Editing a nanobody against a DUF2779 domain-containing protein

Target, a DUF2779 domain-containing protein from Campylobacterales, possibly a single domain of it: MTNKIINKTYIKTHTKLIRDYFSALTFPIYYLELSEVKQSEKKCSYFFYSLHIEYEDKSIEHKELDIVDNSDSHLTLAAILCKDIPNNVSILSSNIKMQKQIIKDLAIKYESLSPNLISIYENSKDLHCAFKETKEQF

Starting nanobody: QVQLQESGGGLVQAGGSLRLSCKASGIIFNDYLMTWYRQAPGKERELVALITDAGLAETVDSVKGRFTISRDNVQNTVYLEMNNLKPEDTAVYYCNAWNYNTGRQYWGQGTQVTVSS

The predicted pose of the binder on its target:
Amino acid sequence: MTNKIINKTYIKTHTKLIRDYFSALTFPIYYLELSEVKQSEKKCSYFFYSLHIEYEDKSIEHKELDIVDNSDSHLTLAAILCKDIPNNVSILSSNIKMQKQIIKDLAIKYESLSPNLISIYENSKDLHCAFKETKEQF
Amino acid sequence: QVQLQESGGGLVQAGGSLRLSCKASGIIFNDYLMTWYRQAPGKERELVALITDAGLAETVDSVKGRFTISRDNVQNTVYLEMNNLKPEDTAVYYCNAWNYNTGRQYWGQGTQVTVSS
């Protein structure tokens, strides 16, 4: 497999490796996947949004959305992020560079949402780092 | 089943104020991001303001400082308070409810706001 998708089975299988690598994680742990897909016909994008929340009792919640990007989808994405992800929580991402760039741009543009978005930005860590020694890829 | 009913539109002089309301029924209101859009004749529909169930609100730059969005989660109603209205604010204003979990949207029928010079 050249690509792996974060899902409940993957999280349960690797939770010890992940927690051993990231010394400051606290429950609940948020696994965020955020991607922007550009549409060539009209400089429009949509966002793929997937969130898994792992709790200390080992339960996992999941939600997944496609957010169509026109002039208003960026603000919609920002509102959803602020709704779903509290300040000062542990966040892991499989696509950290794109995710951080999207969140940074939103935080600059939408001042009232900026404190929560900055918290998401600052607390996001690269999940891939836990797997460098295993040659396994996300 | 699901209904969003806007009210409060009308004709107003430039510099005036209006308060729009949107009453929602048939949904679990706190599961929804509430948004106001507007569409002027011959223009694309544009987002004006949105508010989360927790009260986090944002407006677009063209109305910032003049428009305020709020919601009453007991009465299942979202409001748009519009101050210092300008002729370019003339449009049909639409209420939108967006489900946080599914992305499903519902739209109101719209209410006309006309700002005369």

The site centred on a helical stretch of the target from Leu75 to Asp84, flanked by strand residues Lys63 and Leu65 and by a patch from Tyr110 to Leu113. All structures were modelled, and computation alone decided whether an edit strengthened, weakened or preserved binding. Numbering runs sequentially along each chain, not by an antibody scheme. Every edit was to the binder, and the starting design served as the first running best.

Candidate 1. The variant with threonine 52 to asparagine and aspartate 53 to serine, both in CDR2, was predicted to bind far more weakly than the running best. Thr52 had grazed target Ala79, while Asp53 had formed a salt bridge with target Lys83. Neutral serine cannot keep that charge pairing, but the complex could not be modelled reliably, so the cause stayed open.

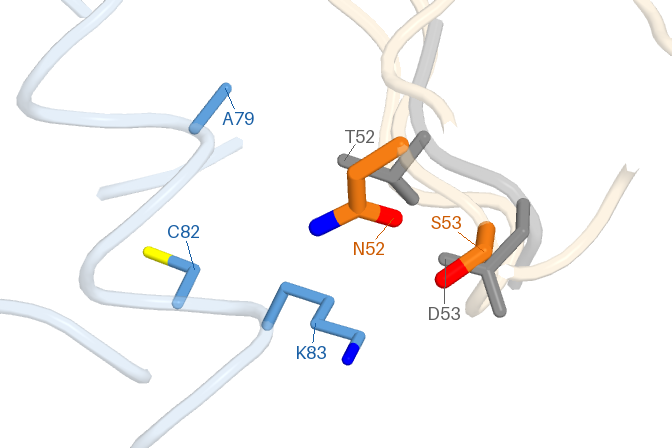
Threonine 52 to asparagine and aspartate 53 to serine near target Ala79, Cys82 and Lys83, with old side chains gray, new ones orange and target residues blue. Only one of the repeated predictions is pictured each time, with dashes for its possible hydrogen bonds; the text goes by what most predictions agree on, which may be fewer bonds.

Candidate 2. In terms of predicted binding, asparagine 30 to tyrosine (CDR1) with tyrosine 100 to glutamine (CDR3) was a large step backward. Asn30 had only brushed target Lys83. Tyr100 had rested against that lysine and hydrogen-bonded through its backbone to target Lys63. No dependable binding orientation emerged, and losing the ring was one possible reason.

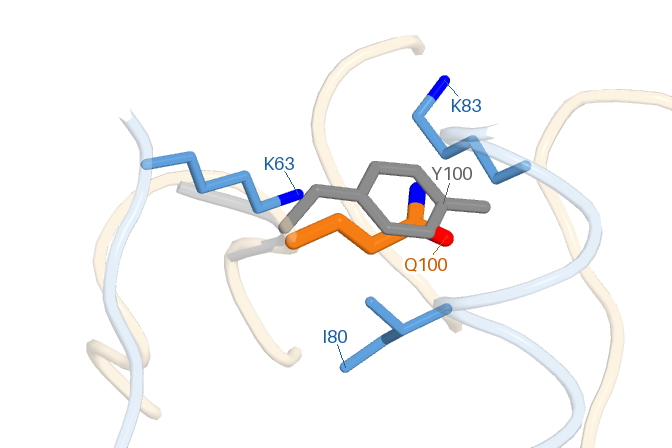
Tyrosine 100 to glutamine, with target Lys63, Ile80 and Lys83.

Candidate 3. With aspartate 53 to histidine and tyrosine 100 to serine, binding was expected to be much poorer. The binder's placement became uncertain, perhaps because the edits removed both the charge and the ring that had engaged target Lys83.

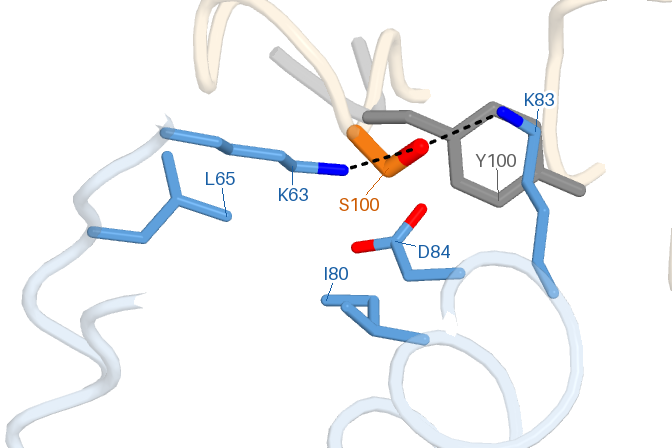
Tyrosine 100 to serine, with target Lys63, Ile80 and Lys83.

Candidate 4. The threonine 52 to tyrosine, tyrosine 100 to asparagine variant was a far weaker binder in the prediction, with no trustworthy model of the complex. A bulky ring may have crowded target Ala79, or asparagine may have offered target Lys83 too little surface.

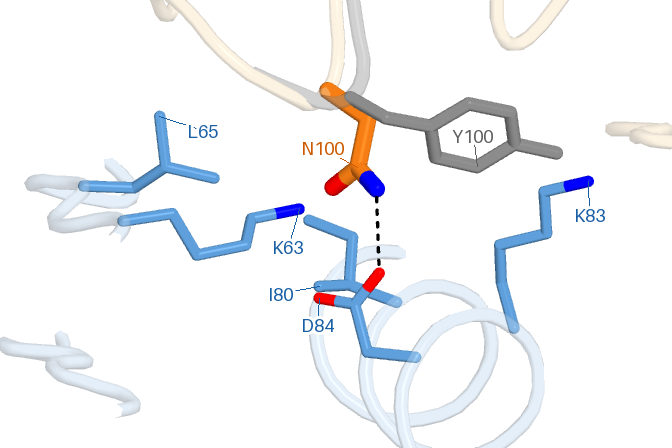
Tyrosine 100 to asparagine, with target Lys63, Ile80 and Lys83.

Candidate 5. For computed binding, glutamate 58 to tyrosine (CDR2) with tyrosine 100 to proline was a major setback. Glu58 had lain against target Leu75 and Tyr110 and hydrogen-bonded to the backbone and side chain of target Ser112. The new arrangement was unresolved. Tyrosine lacks the carboxylate, and proline restricts the backbone, so either could have contributed.

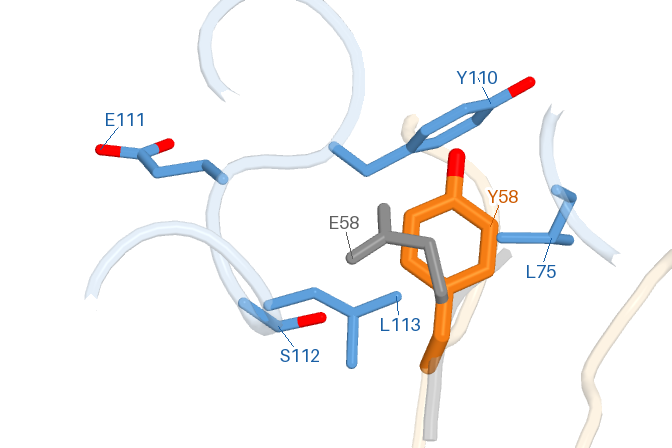
Glutamate 58 to tyrosine, with target Leu75, Tyr110 and Ser112.

Candidate 6. If leucine 50 to isoleucine (CDR2) and glycine 103 to aspartate (CDR3) were made, predicted binding was much poorer. Leu50 had covered target Leu75 and Ala79, and Gly103 had skimmed target Leu65. The binder found no convincing placement. Isoleucine's earlier branching might have spoiled the fit, as might a charge beside target Leu65.

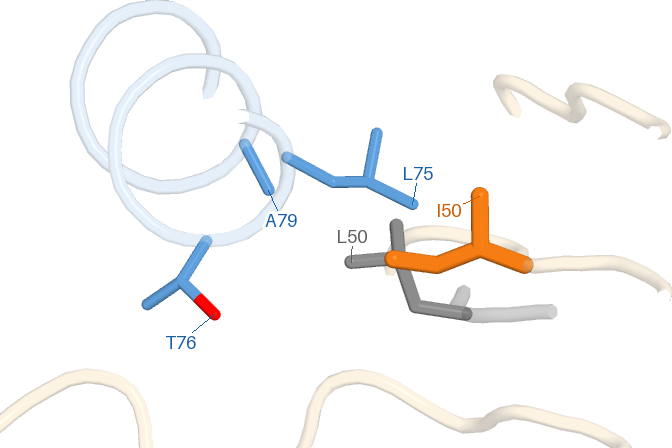
Leucine 50 to isoleucine, with target Leu75, Thr76 and Ala79.

Candidate 7. The leucine 56 to methionine (CDR2), threonine 102 to tyrosine (CDR3) variant was computed to be much weaker than the running best. Met56 kept leucine's contact with target Leu113 and also reached target Cys82. Tyr102, like threonine, scarcely met target Leu65. These contacts did not explain the loss.

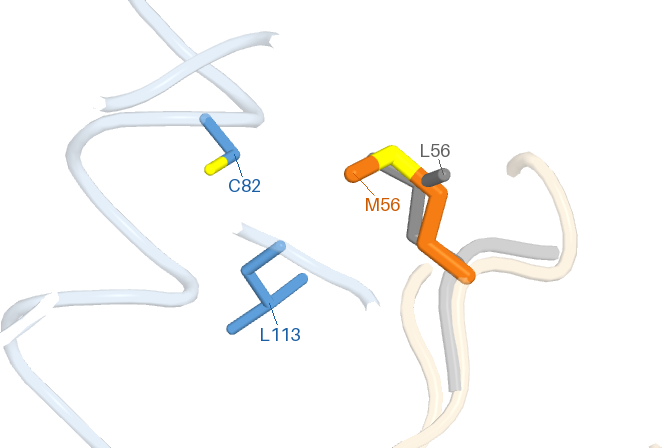
Leucine 56 to methionine, with target Cys82 and Leu113.

Candidate 8. In terms of modelled binding, threonine 52 to aspartate with threonine 102 to tyrosine was a long step backward. Unlike the previous candidate, which shared Tyr102, this one had no reliable docked structure. A carboxylate may have been unwelcome beside nonpolar target Ala79.

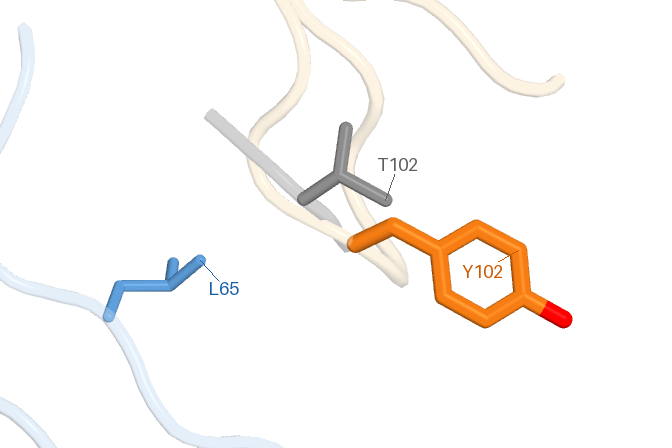
Threonine 102 to tyrosine, with target Leu65.

Candidate 9. With leucine 56 to glutamine and glutamate 58 to phenylalanine, binding was likely to be poorer, by the prediction. Gln56 still touched target Leu113. Phe58 preserved the contacts with target Leu75 and Tyr110 but lost the hydrogen bonds to target Ser112, suggesting that nonpolar contact alone was not enough here.

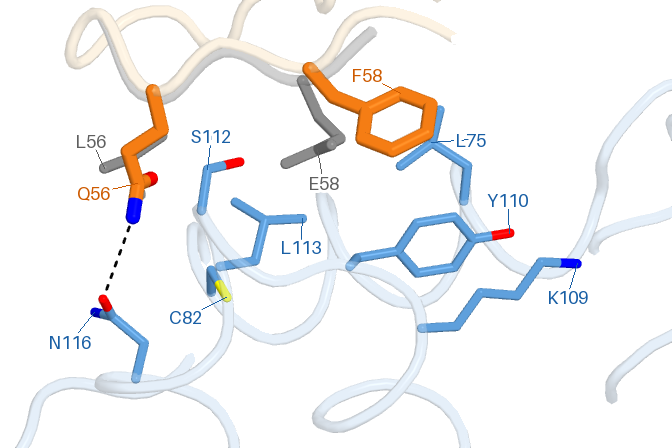
Leucine 56 to glutamine and glutamate 58 to phenylalanine, with target Leu75, Tyr110, Ser112 and Leu113.

Candidate 10. The leucine 50 to methionine, tyrosine 100 to glutamate variant was predicted to be far weaker, and its position on the target was uncertain. Glutamate could in principle pair with target Lys63 or Lys83, but this candidate fared like the others that gave up the ring. Methionine's share could not be separated.

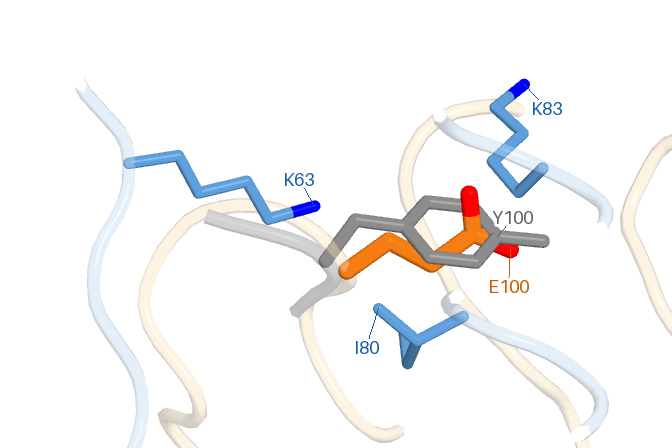
Tyrosine 100 to glutamate, with target Lys63, Ile80 and Lys83.

Candidate 11. For predicted binding, leucine 50 to valine with aspartate 53 to serine was a step backward. The shorter Val50 kept target Leu75 but no longer reached target Ala79, which binder Thr52 now pressed against. Ser53 lost the salt bridge and only grazed target Lys83. Either loss could have mattered, and the starting design remained the running best.

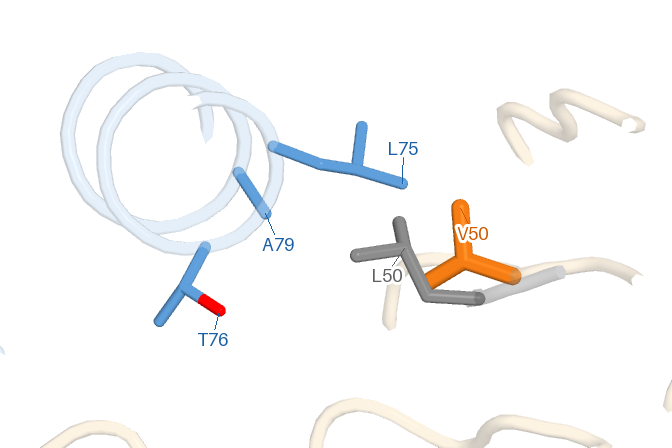
Leucine 50 to valine, with target Leu75, Thr76 and Ala79.

Candidate 12. If threonine 52 to isoleucine and tyrosine 100 to phenylalanine were made, binding was expected to be better. Ile52 settled against target Ala79 and Lys83. Phe100 kept tyrosine's contacts and added target Ile80. Binder Asp53 lost its contact and salt bridge with target Lys83, while the backbone of binder Asn30 gained a hydrogen bond to that lysine. Fuller nonpolar coverage of the helix plausibly outweighed the loss. Both edits were carried forward.

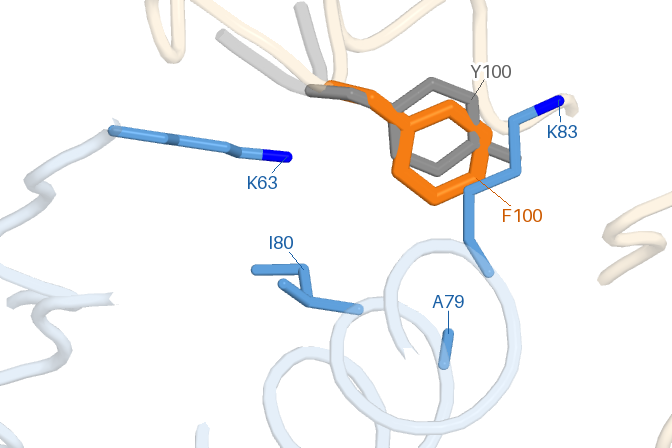
Tyrosine 100 to phenylalanine, with target Lys63, Ala79, Ile80 and Lys83.

Candidate 13. The phenylalanine 100 to tyrosine, threonine 102 to arginine variant was modelled as much weaker than the new running best. Tyr100 made the same contacts as phenylalanine, and Arg102 stayed at the fringe of target Leu65, so contacts offered no explanation. The restored hydroxyl, or a positive charge in a loop facing target lysines, might have been responsible.

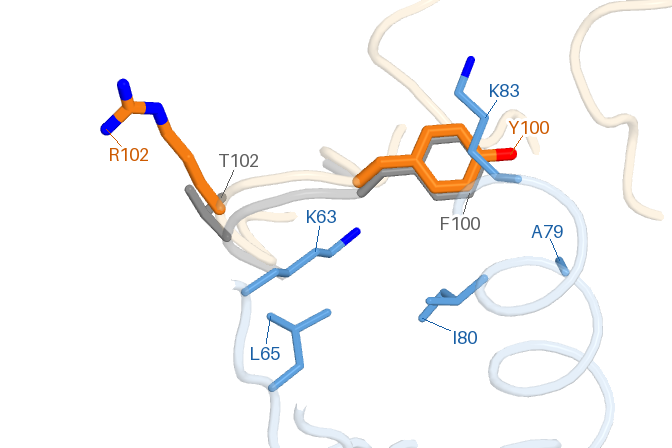
Phenylalanine 100 to tyrosine and threonine 102 to arginine, with target Lys63, Leu65, Ile80 and Lys83.

Candidate 14. In terms of computed binding, isoleucine 52 to glutamate with phenylalanine 100 to tryptophan was a large step backward. Glu52 left target Ala79 and hardly touched target Lys83, while Trp100 extended to Ala79. Binder Asp53 regained its salt bridge, but binder Asn30 lost its hydrogen bond and binder Trp98 left target Thr76. Losing isoleucine's nonpolar fit was a plausible cause, as was the larger ring.

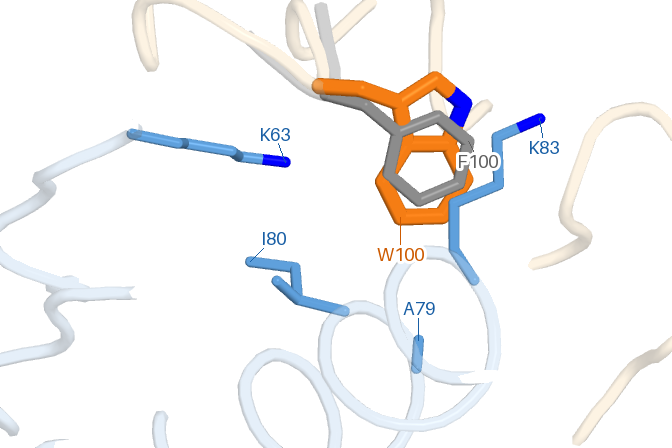
Phenylalanine 100 to tryptophan, with target Lys63, Ala79, Ile80 and Lys83.

Candidate 15. With alanine 54 to serine (CDR2) and asparagine 101 to aspartate (CDR3), predicted binding was better. Position 54 made no lasting contact either way. Asn101 had brushed target Lys63 and Leu65, whereas Asp101 formed a salt bridge with Lys63. Binder Asp53 again paired with target Lys83, and binder Glu58 hydrogen-bonded to the backbone of target Glu111. The binder lost Asn30's hydrogen bond and Trp98's contact with target Thr76. Charge pairing with the lysines probably helped, and both edits were kept.

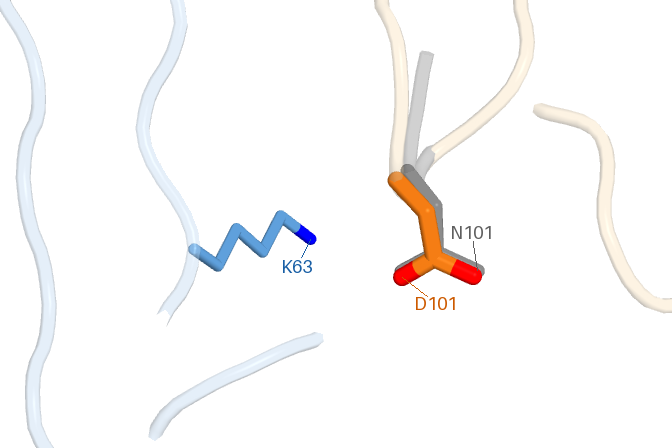
Asparagine 101 to aspartate, with target Lys63.

Candidate 16. The tryptophan 98 to arginine, asparagine 99 to histidine variant, altered in CDR3, was predicted to be stronger than the running best. Trp98 had lain against target Leu65 and Ile80, whereas Arg98 met target Thr76. Position 99 had no consistent contact before or after. Binder framework residue Tyr37 gained contact with target Asp69, while binder Asp101 came near the like-charged target Asp84. The contacts did not clearly explain the gain, though a slight repositioning may have helped. Both edits were carried forward.

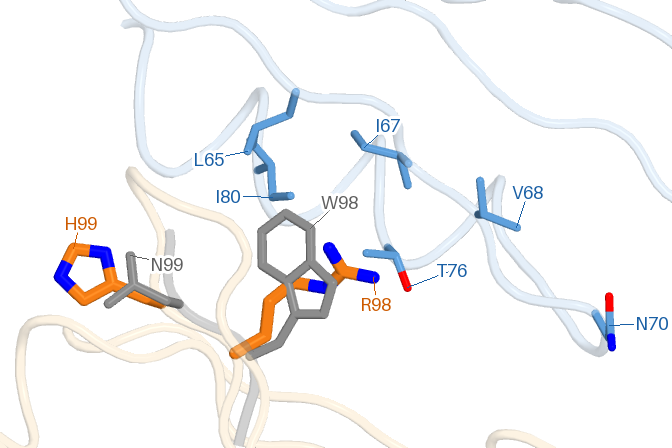
Tryptophan 98 to arginine and asparagine 99 to histidine, with target Leu65, Thr76 and Ile80.

Candidate 17. For modelled binding, leucine 56 to alanine with glutamate 58 to tryptophan was a major setback. Ala56 gave up target Cys82 and nearly all contact with target Leu113. Trp58 kept target Leu75 and Tyr110 but lost Leu113 and the hydrogen bonds to target Ser112. In the binder framework, Tyr37 switched from target Asp69 to Asp72, and Leu47 lost a backbone hydrogen bond to target Ser71. New contacts from binder Ile52 to target Cys82 and from the binder Ala57 backbone to target Ser112 apparently did not compensate.

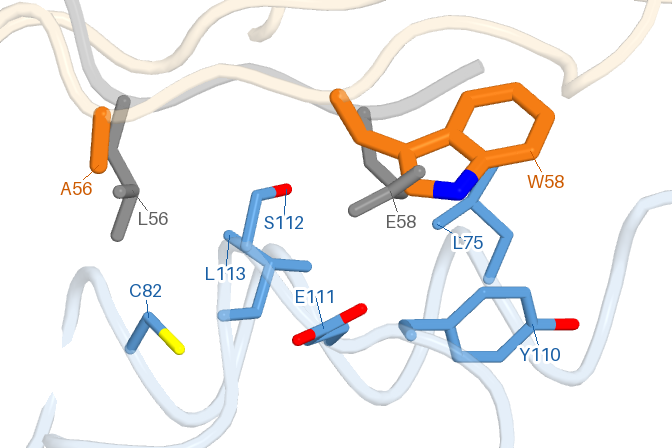
Leucine 56 to alanine and glutamate 58 to tryptophan, with target Cys82, Tyr110, Ser112 and Leu113.

Candidate 16 was the overall best, with a confidently modelled interface and far better predicted binding than the start. It carried Ile52, Ser54, Arg98, His99, Phe100 and Asp101.

Final sequence: QVQLQESGGGLVQAGGSLRLSCKASGIIFNDYLMTWYRQAPGKERELVALIIDSGLAETVDSVKGRFTISRDNVQNTVYLEMNNLKPEDTAVYYCNARHFDTGRQYWGQGTQVTVSS

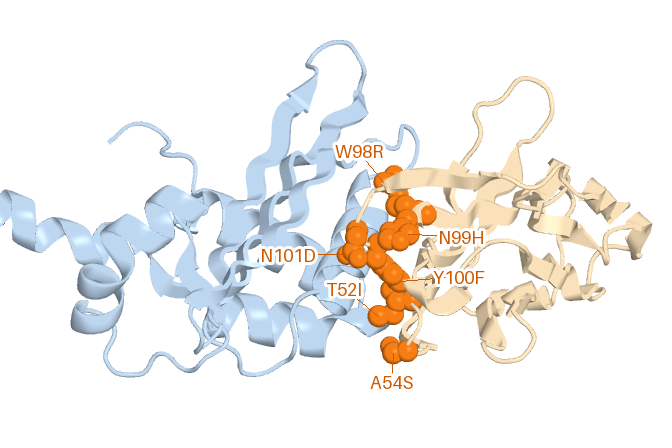
The final complex, with the target pale blue, the binder pale orange and side chains that differ from the start as orange spheres.

Edits came in pairs, so preferences at single positions remained inferences. The predictions favored nonpolar binder side chains along the target helix: Leu33, Leu50 and Ile52 over target Ala79, with Leu50 also reaching target Leu75, and Phe100 against target Lys83. They favored carboxylates at binder positions 53 and 101, facing target Lys83 and Lys63, although a gain was possible without the Asp53 bridge. Binder Leu56 suited target Cys82 and Leu113, and binder Glu58 combined nonpolar contact with hydrogen bonds to target Ser112. Binder Arg98 met target Thr76, while framework Tyr37 and Leu47 engaged target Asp69 and Ser71.

On the binder, the predictions argued against non-aromatic residues at 100, rings at 58, polar or bulky replacements at 52, large side chains at 102, and the substitutions tried for Leu50 and Leu56.